Scientist: The target is the enzyme 2-dehydro-3-deoxy-D-gluconate 5-dehydrogenase, and the site is an exposed helix with a neighbouring loop and strand. The binder is a 118-residue nanobody, numbered sequentially rather than by an antibody scheme.

The target sequence is: MVLNTFDLTGKVAIVTGCDTGLGQGMTLALAQAGCDIVGVNRKIPHETAEQVLALGRRFTAIQADLSRQDAIADIVAQAVSAMGRVDILVNNAGTIRRADALTFSEKEWDDVINLNLKSVFFLSQAVARQFIQQGSGGKIINIASMLSFQGGIRVPSYTASKSGVLGLTRLMANEWAGQNINVNAIAPGYMATDNTRQLRDDADRSKEILDRIPAGRWGVPDDLQGPVVFLASSAANYINGYTLAVDGGWLAR

The starting nanobody is: EVQLVESGGGLVQPGGSLTLSCAASGFTFSEYVMAWYRQAPGKKRELVAAIFSSGKTYYMDSVKGRFTISRDNAKNSVYLQMNSLRAEDTAVYYCARLTYYVGEEHSWGQGTLVTVSS

Backbone model:
Amino acid sequence: MVLNTFDLTGKVAIVTGCDTGLGQGMTLALAQAGCDIVGVNRKIPHETAEQVLALGRRFTAIQADLSRQDAIADIVAQAVSAMGRVDILVNNAGTIRRADALTFSEKEWDDVINLNLKSVFFLSQAVARQFIQQGSGGKIINIASMLSFQGGIRVPSYTASKSGVLGLTRLMANEWAGQNINVNAIAPGYMATDNTRQLRDDADRSKEILDRIPAGRWGVPDDLQGPVVFLASSAANYINGYTLAVDGGWLAR
Amino acid sequence: EVQLVESGGGLVQPGGSLTLSCAASGFTFSEYVMAWYRQAPGKKRELVAAIFSSGKTYYMDSVKGRFTISRDNAKNSVYLQMNSLRAEDTAVYYCARLTYYVGEEHSWGQGTLVTVSS
């Protein structure tokens, strides 16, 4: 039965940045599909944790600052201690710094690169080692951006990090596909979240954005739920190194 | 030590009502999700209802509109009001403290039997 390939019952997913917004939406979708969840955030994601528990799945909260290399080393050990295994990693945690490129500081660069790019690679590496030790393979899903494909303005560290995530997605897929590890990415379009509130409230700017979206609307966290379950599932076993744009057609223009 | 003591189970006719109670001790009650699970003979234990630390509630589809979960943080107690009972509601009902903190496991009561029959 083809629909059984989407069933994640018995799987364990690590999701970074799962406390609000897109990360919360994807976490709840994975839990609805059958996953037990390990949530990695700087603070305990109480709301997300309670909702996963109400779906009848297990949740373990790991507090970690992913910009620090020593924090990354412990995450997999804690996840395995709590859940017995790891099957899925969603690299969603990220940050952004905005300043004109001519005056952009090294701190604004390092803050973003360390979290959005360096942590993605090293957490993926640690999780892939666990997949190999388990002998079961697994799925890694990186959350990219429209700025993986376009430059934007006033966000040089963010654009560099999200563009680099595409390259890392391909590289890790090339090296690990033979170990039954699928590495893919989701590139969200313009989403209605707290991070885009100011943009949505500017009537002229909002109209310009909406006019360019073929679907004629902002995306919402629900729009990523099917895509993340698909890429996390055995339905995606022959998909490697791909970036799935979930953007209402933004990049097709 | 965490203790959860259920009461209020019994025999009731179809269409009847029953109130389950759970007295909790050994932890900071107001900070945890509390839940009722049930297990019928030969079936897996299943979540019936949950009440969050915020007071928000969740219900499985088959009991929605018939069952009401509530909590009294002053008395460290959680309740399940069961109305319009059906034969399929027959099960051992368990009070549970759910956790997402590292190093903790869910805690369970001993259970209270609810039998719905003519």

Colleague: Every structure and effect here is predicted, with no binding measurements involved. At the start, the nanobody's framework Leu47 and CDR2 residues Phe52 and Tyr58 gather around target Ala54. In CDR3, Leu98 meets target Leu53, Tyr100 spans the helix and strand, and Tyr101 rests on target Ile44.

Scientist: Should Y58R go into an affinity-maturation round?

Colleague: Yes, it is predicted to boost binding greatly. Tyrosine and arginine both lie against target Ala54, so the contacts don't explain the gain. A flexible, positive side chain may suit a helix bearing glutamates. This variant becomes the parent, the design that further mutations are made on and compared with.

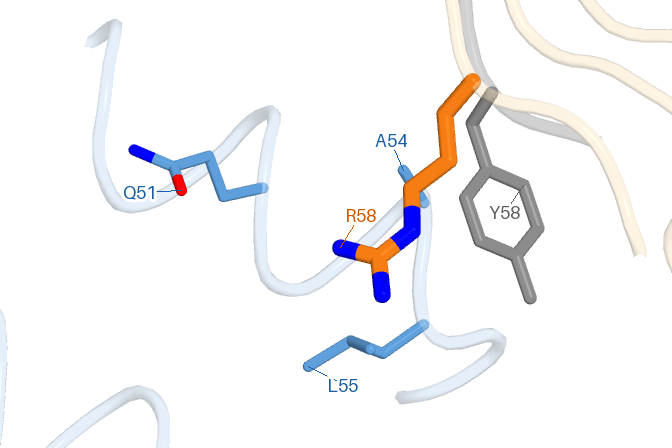
Y58R beside target Gln51, Ala54 and Leu55, with the old side chain gray, the new one orange and target residues blue. These views use one predicted model apiece and draw its polar contacts as dashes; the text follows the consensus of the predictions, so the two can differ.

Scientist: After F52R and V102P together, does the binder attach better?

Colleague: Yes, far better in the model. Arg52 keeps phenylalanine's packing against target Glu50, Gln51 and Ala54, and adds salt bridges to Glu47 and Glu50. In CDR3, Pro102 settles on target Thr60, which valine only grazed. Binder Val33 gains contact with target Leu53, while binder Leu47 leaves Ala54. Neither mutation can take the credit alone, and both pass into the new parent.

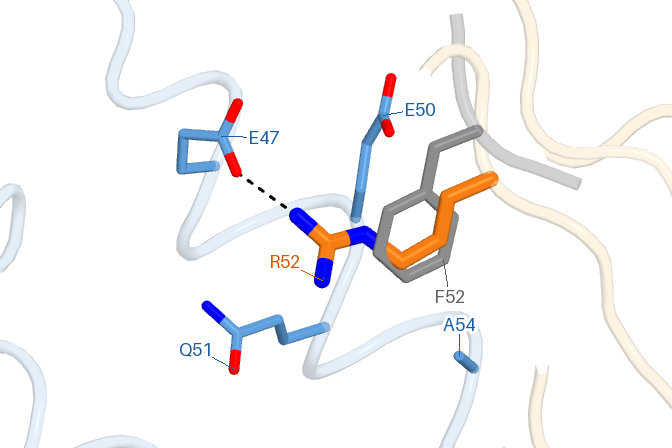
F52R with target Glu47, Glu50, Gln51 and Ala54.

Scientist: What does L98F do to affinity?

Colleague: It sharply reduces predicted affinity. Leu98 fits against target Leu53, whereas the phenylalanine variant cannot be placed reliably. The ring may be too bulky for this spot, so leucine stays.

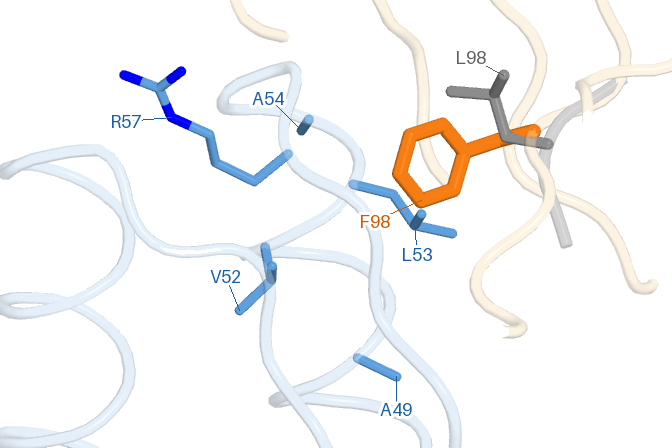
L98F overlaid on the parent's pose, near target Ala49, Leu53 and Ala54.

Scientist: Is binding preserved with R52L and K56R, both in CDR2?

Colleague: Yes, predicted binding is essentially preserved. Leu52 still touches target Glu50 and Gln51 but gives up Ala54 and both salt bridges, and binder Val33 loses target Leu53. Arg56 brushes target Glu47 and Gln51, where lysine had no lasting contact. Either the salt bridges matter little or Arg56 compensates. The parent is unchanged.

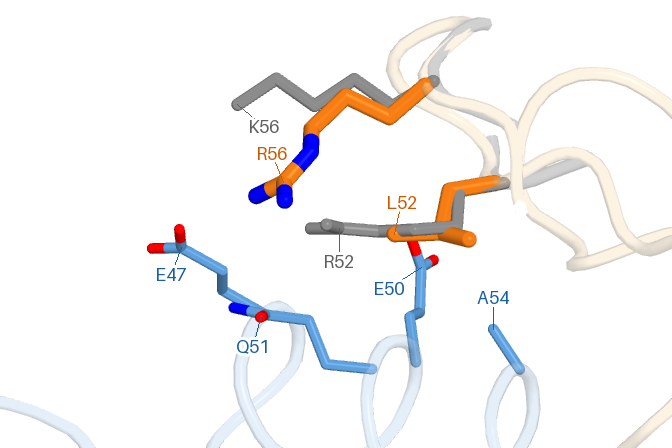
R52L and K56R with target Glu47, Glu50, Gln51 and Ala54.

Scientist: Would the Y101T variant bind better or worse than the parent?

Colleague: Far worse, by prediction. Tyr101 covers target Ile44, and with threonine no dependable complex emerges. A short side chain probably cannot shield that hydrophobic residue as a ring does.

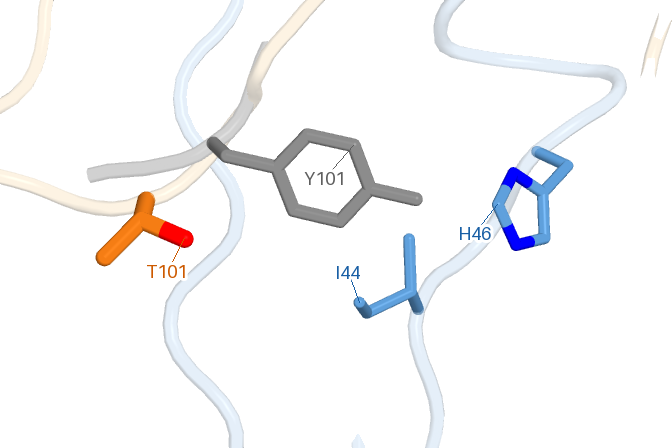
Y101T beside target Ile44 and His46.

Scientist: How should the variant with R58E and T99E rank against the parent?

Colleague: Far below it in computed binding. The parent's Arg58 lies along target Ala54 and Leu55, and its CDR3 Thr99 skims Leu53 and Phe59. The variant has no trustworthy placement. Two new negative charges may be unwelcome near an acidic helix, though their effects can't be separated.

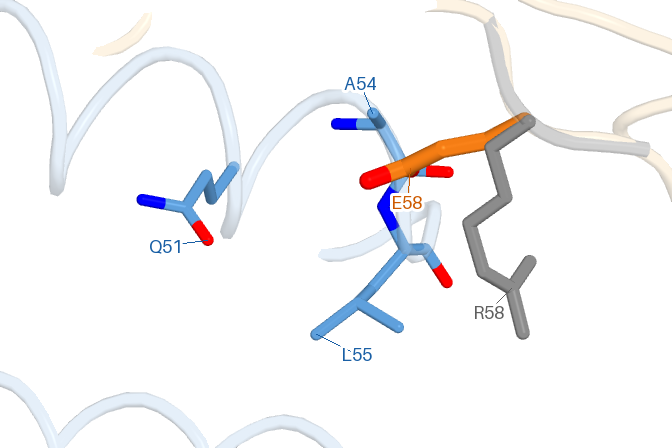
R58E overlaid on the parent's pose, near target Gln51, Ala54 and Leu55.

Scientist: Do S54N and Y100I belong in a maturation round?

Colleague: They are optional, since predicted binding seems unaffected. Tyr100 contacts target Ile44, His46, Ala49, Leu53 and Phe59, and hydrogen-bonds to His46. Isoleucine loses Ile44 and His46 but keeps the rest, along with the backbone hydrogen bond to target Ala61, a residue that binder Pro102 now touches. In CDR2, Ser54 and Asn54 both hardly reach the target, and Arg52 slips off target Gln51. The retained hydrophobic packing and backbone bond may be what counts at position 100. Neither mutation is kept.

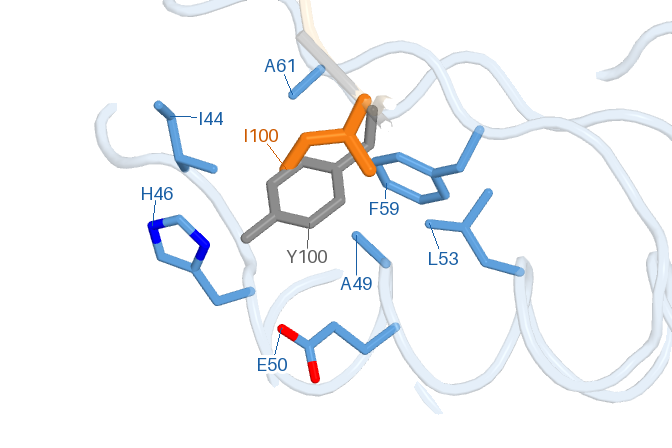
Y100I among target Ile44, His46, Ala49, Leu53, Phe59 and Ala61.

Scientist: With S53D and T99R, does the binder attach better than before?

Colleague: No, it is expected to attach much less well. Ser53 in CDR2 hydrogen-bonds to target Glu50 through both backbone and side chain, while Thr99 makes only glancing contact. The variant yields no convincing pose. Aspartate could repel Glu50, or arginine could crowd target Leu53 and Phe59.

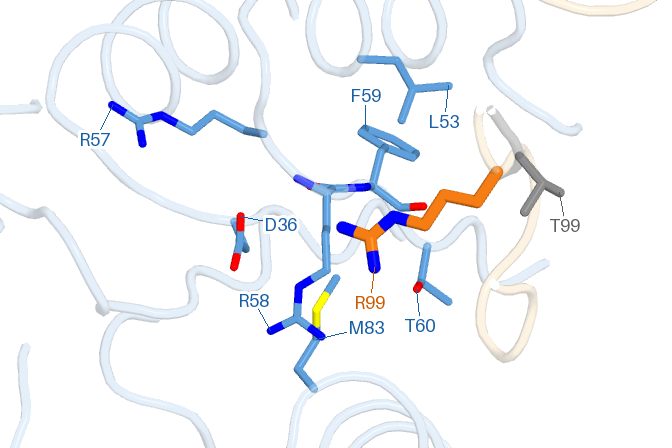
T99R overlaid on the parent's pose, near target Leu53, Arg57, Arg58 and Phe59.

Scientist: How does Y101F affect affinity?

Colleague: It reduces it in the model, though less than threonine does. Both rings rest on target Ile44, so the contacts leave the loss unexplained. The hydroxyl apparently contributes something, and tyrosine stays.

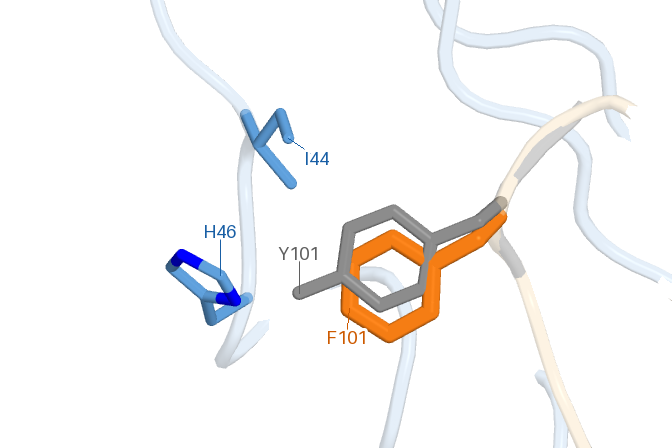
Y101F beside target Ile44 and His46.

Scientist: Does binding hold up with E31N and S54N?

Colleague: Yes, modelled binding is about the same. Position 31 in CDR1 and position 54 in CDR2 only graze target Glu50, before and after. Such peripheral positions plausibly tolerate polar swaps. The parent stands.

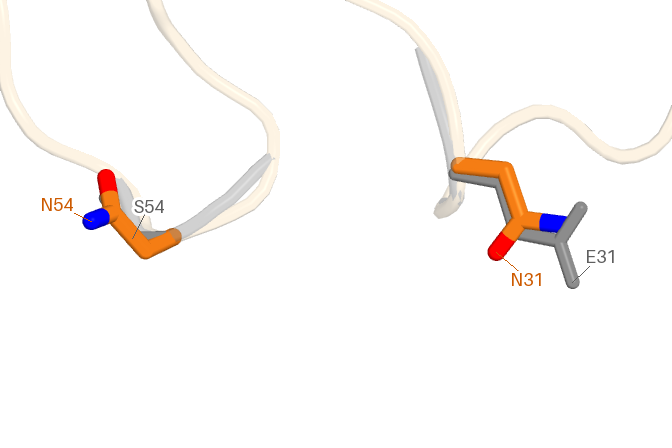
E31N and S54N, with no target residue near enough to draw.

Scientist: Would P102M bind better or worse than the parent?

Colleague: Much worse, according to the prediction. Pro102 sits against target Thr60, and with methionine the binding geometry becomes uncertain. Proline may hold CDR3 in a useful shape, or the longer side chain may not fit beside the strand.

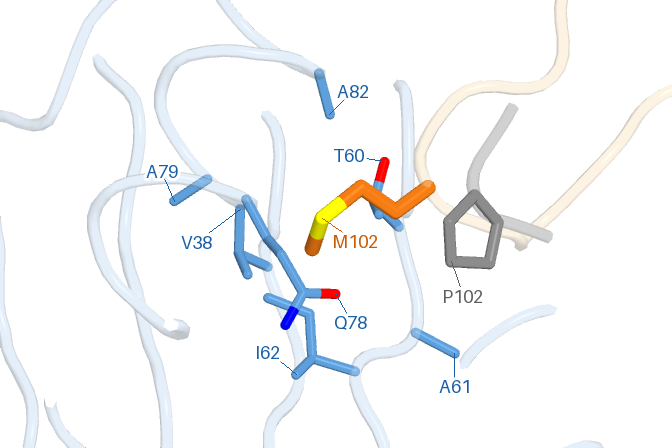
P102M overlaid on the parent's pose, near target Thr60, Ala61 and Ile62.

Scientist: Where does R58L rank?

Colleague: Below the parent in predicted binding. Leucine meets target Ala54 and Leu55 just as arginine does, so packing partners don't account for it. Since tyrosine also fares worse here, arginine's charge or long reach probably matters.

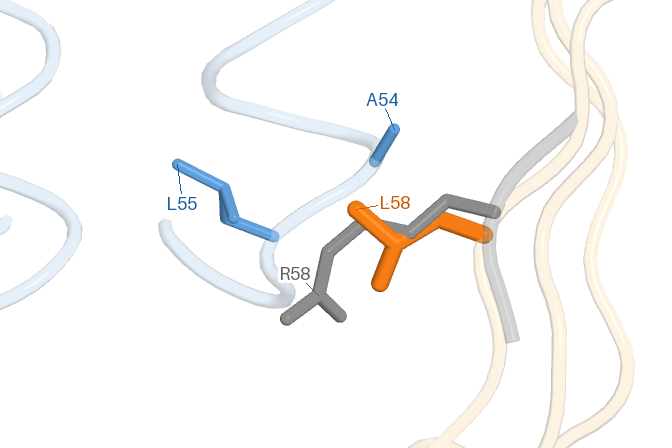
R58L with target Ala54 and Leu55.

Scientist: Should R52Y and R58Y go forward for maturation?

Colleague: No, they are predicted to undermine binding severely. Tyr52 keeps arginine's packing without its salt bridges, and Tyr58 touches target Ala54 but not Leu55. Binder Leu47 regains Ala54, while binder Ser53 loses its backbone hydrogen bond to target Glu50. Undoing the favorable Y58R plausibly contributes, but Tyr52's share is unknown.

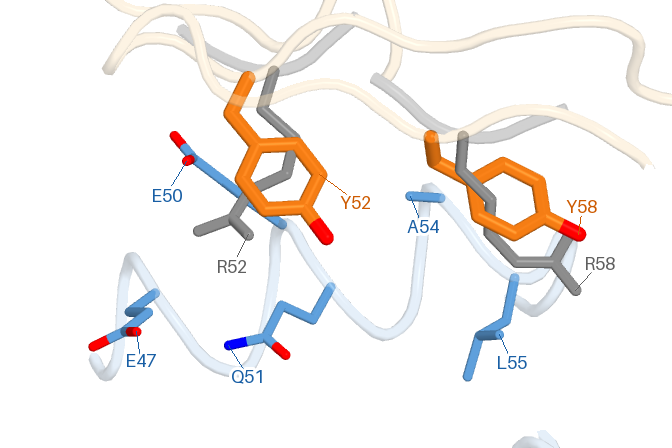
R52Y and R58Y with target Glu47, Glu50, Gln51, Ala54 and Leu55.

Scientist: After R52L alone, does the binder attach better?

Colleague: No, about as before in the model. Leucine keeps only the packing on target Glu50. With no Arg56 to compensate, this suggests that the salt bridges are dispensable, perhaps because water competes for exposed charges. The parent keeps Arg52.

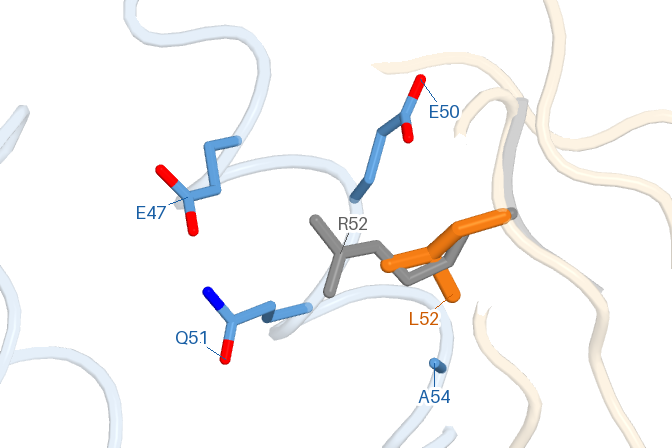
R52L with target Glu47, Glu50, Gln51 and Ala54.

Scientist: What do R52K and Y100F do to affinity?

Colleague: They lower computed affinity drastically. Arg52 pairs with the target's glutamates and Tyr100 hydrogen-bonds to its His46, but the variant gives no reliable structure for comparison. Other variants lose those interactions without penalty, so the cause is unclear. Even conservative mutations can be costly as a pair.

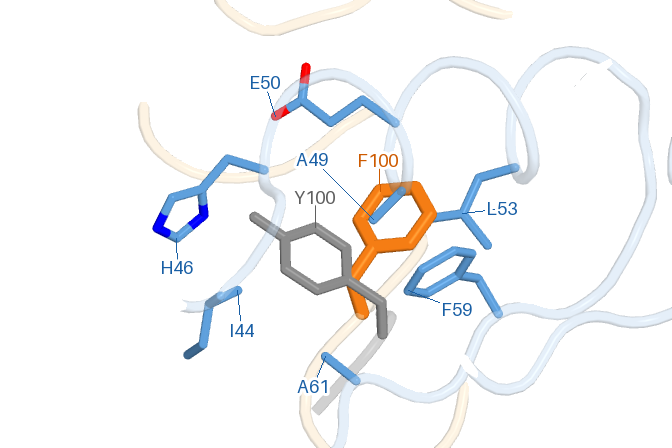
Y100F overlaid on the parent's pose, near target His46, Ala49, Leu53 and Phe59.

Scientist: Is binding preserved in the R52I variant?

Colleague: Yes, it is predicted to be essentially preserved. Like leucine, isoleucine drops the salt bridges and leans only on target Glu50, so an aliphatic side chain seems sufficient. It doesn't displace the parent.

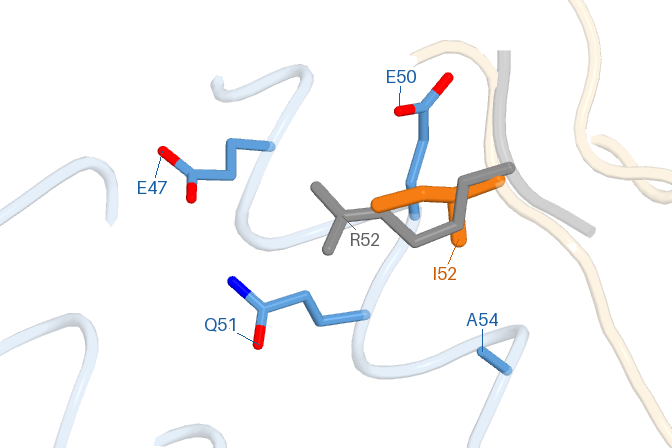
R52I with target Glu47, Glu50, Gln51 and Ala54.

Scientist: Which design is best overall?

Colleague: The one carrying F52R, Y58R and V102P. Its predicted binding is far better than the starting nanobody's, and its interface is modelled with confidence.

Its sequence is: EVQLVESGGGLVQPGGSLTLSCAASGFTFSEYVMAWYRQAPGKKRELVAAIRSSGKTRYMDSVKGRFTISRDNAKNSVYLQMNSLRAEDTAVYYCARLTYYPGEEHSWGQGTLVTVSS

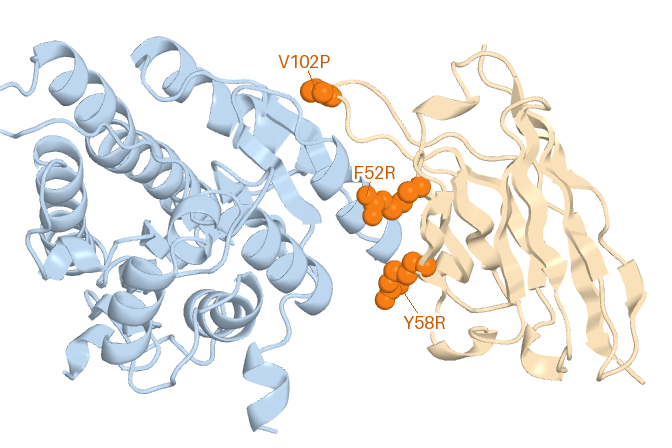
The final complex, with the target pale blue, the binder pale orange and the side chains changed from the start as orange spheres.

Scientist: So what does this target want from a binder?

Colleague: The predictions favor a CDR3 that covers its hydrophobic patch: Leu98 on target Leu53, Tyr101 on Ile44 and Pro102 on Thr60. Binder position 100 should pack against target Ala49, Leu53 and Phe59 while its backbone bonds to Ala61. Tyrosine does this, as does isoleucine alongside S54N. In CDR2, they favor Arg58 over target Ala54 and Leu55, Ser53 hydrogen-bonded to target Glu50, and arginine, leucine or isoleucine at 52.

They disfavor phenylalanine at binder position 98, threonine or phenylalanine at 101, methionine at 102, and tyrosine or leucine at 58. They also count against R58E with T99E, S53D with T99R, R52Y with R58Y, and R52K with Y100F, though those results apply to each pair as a whole.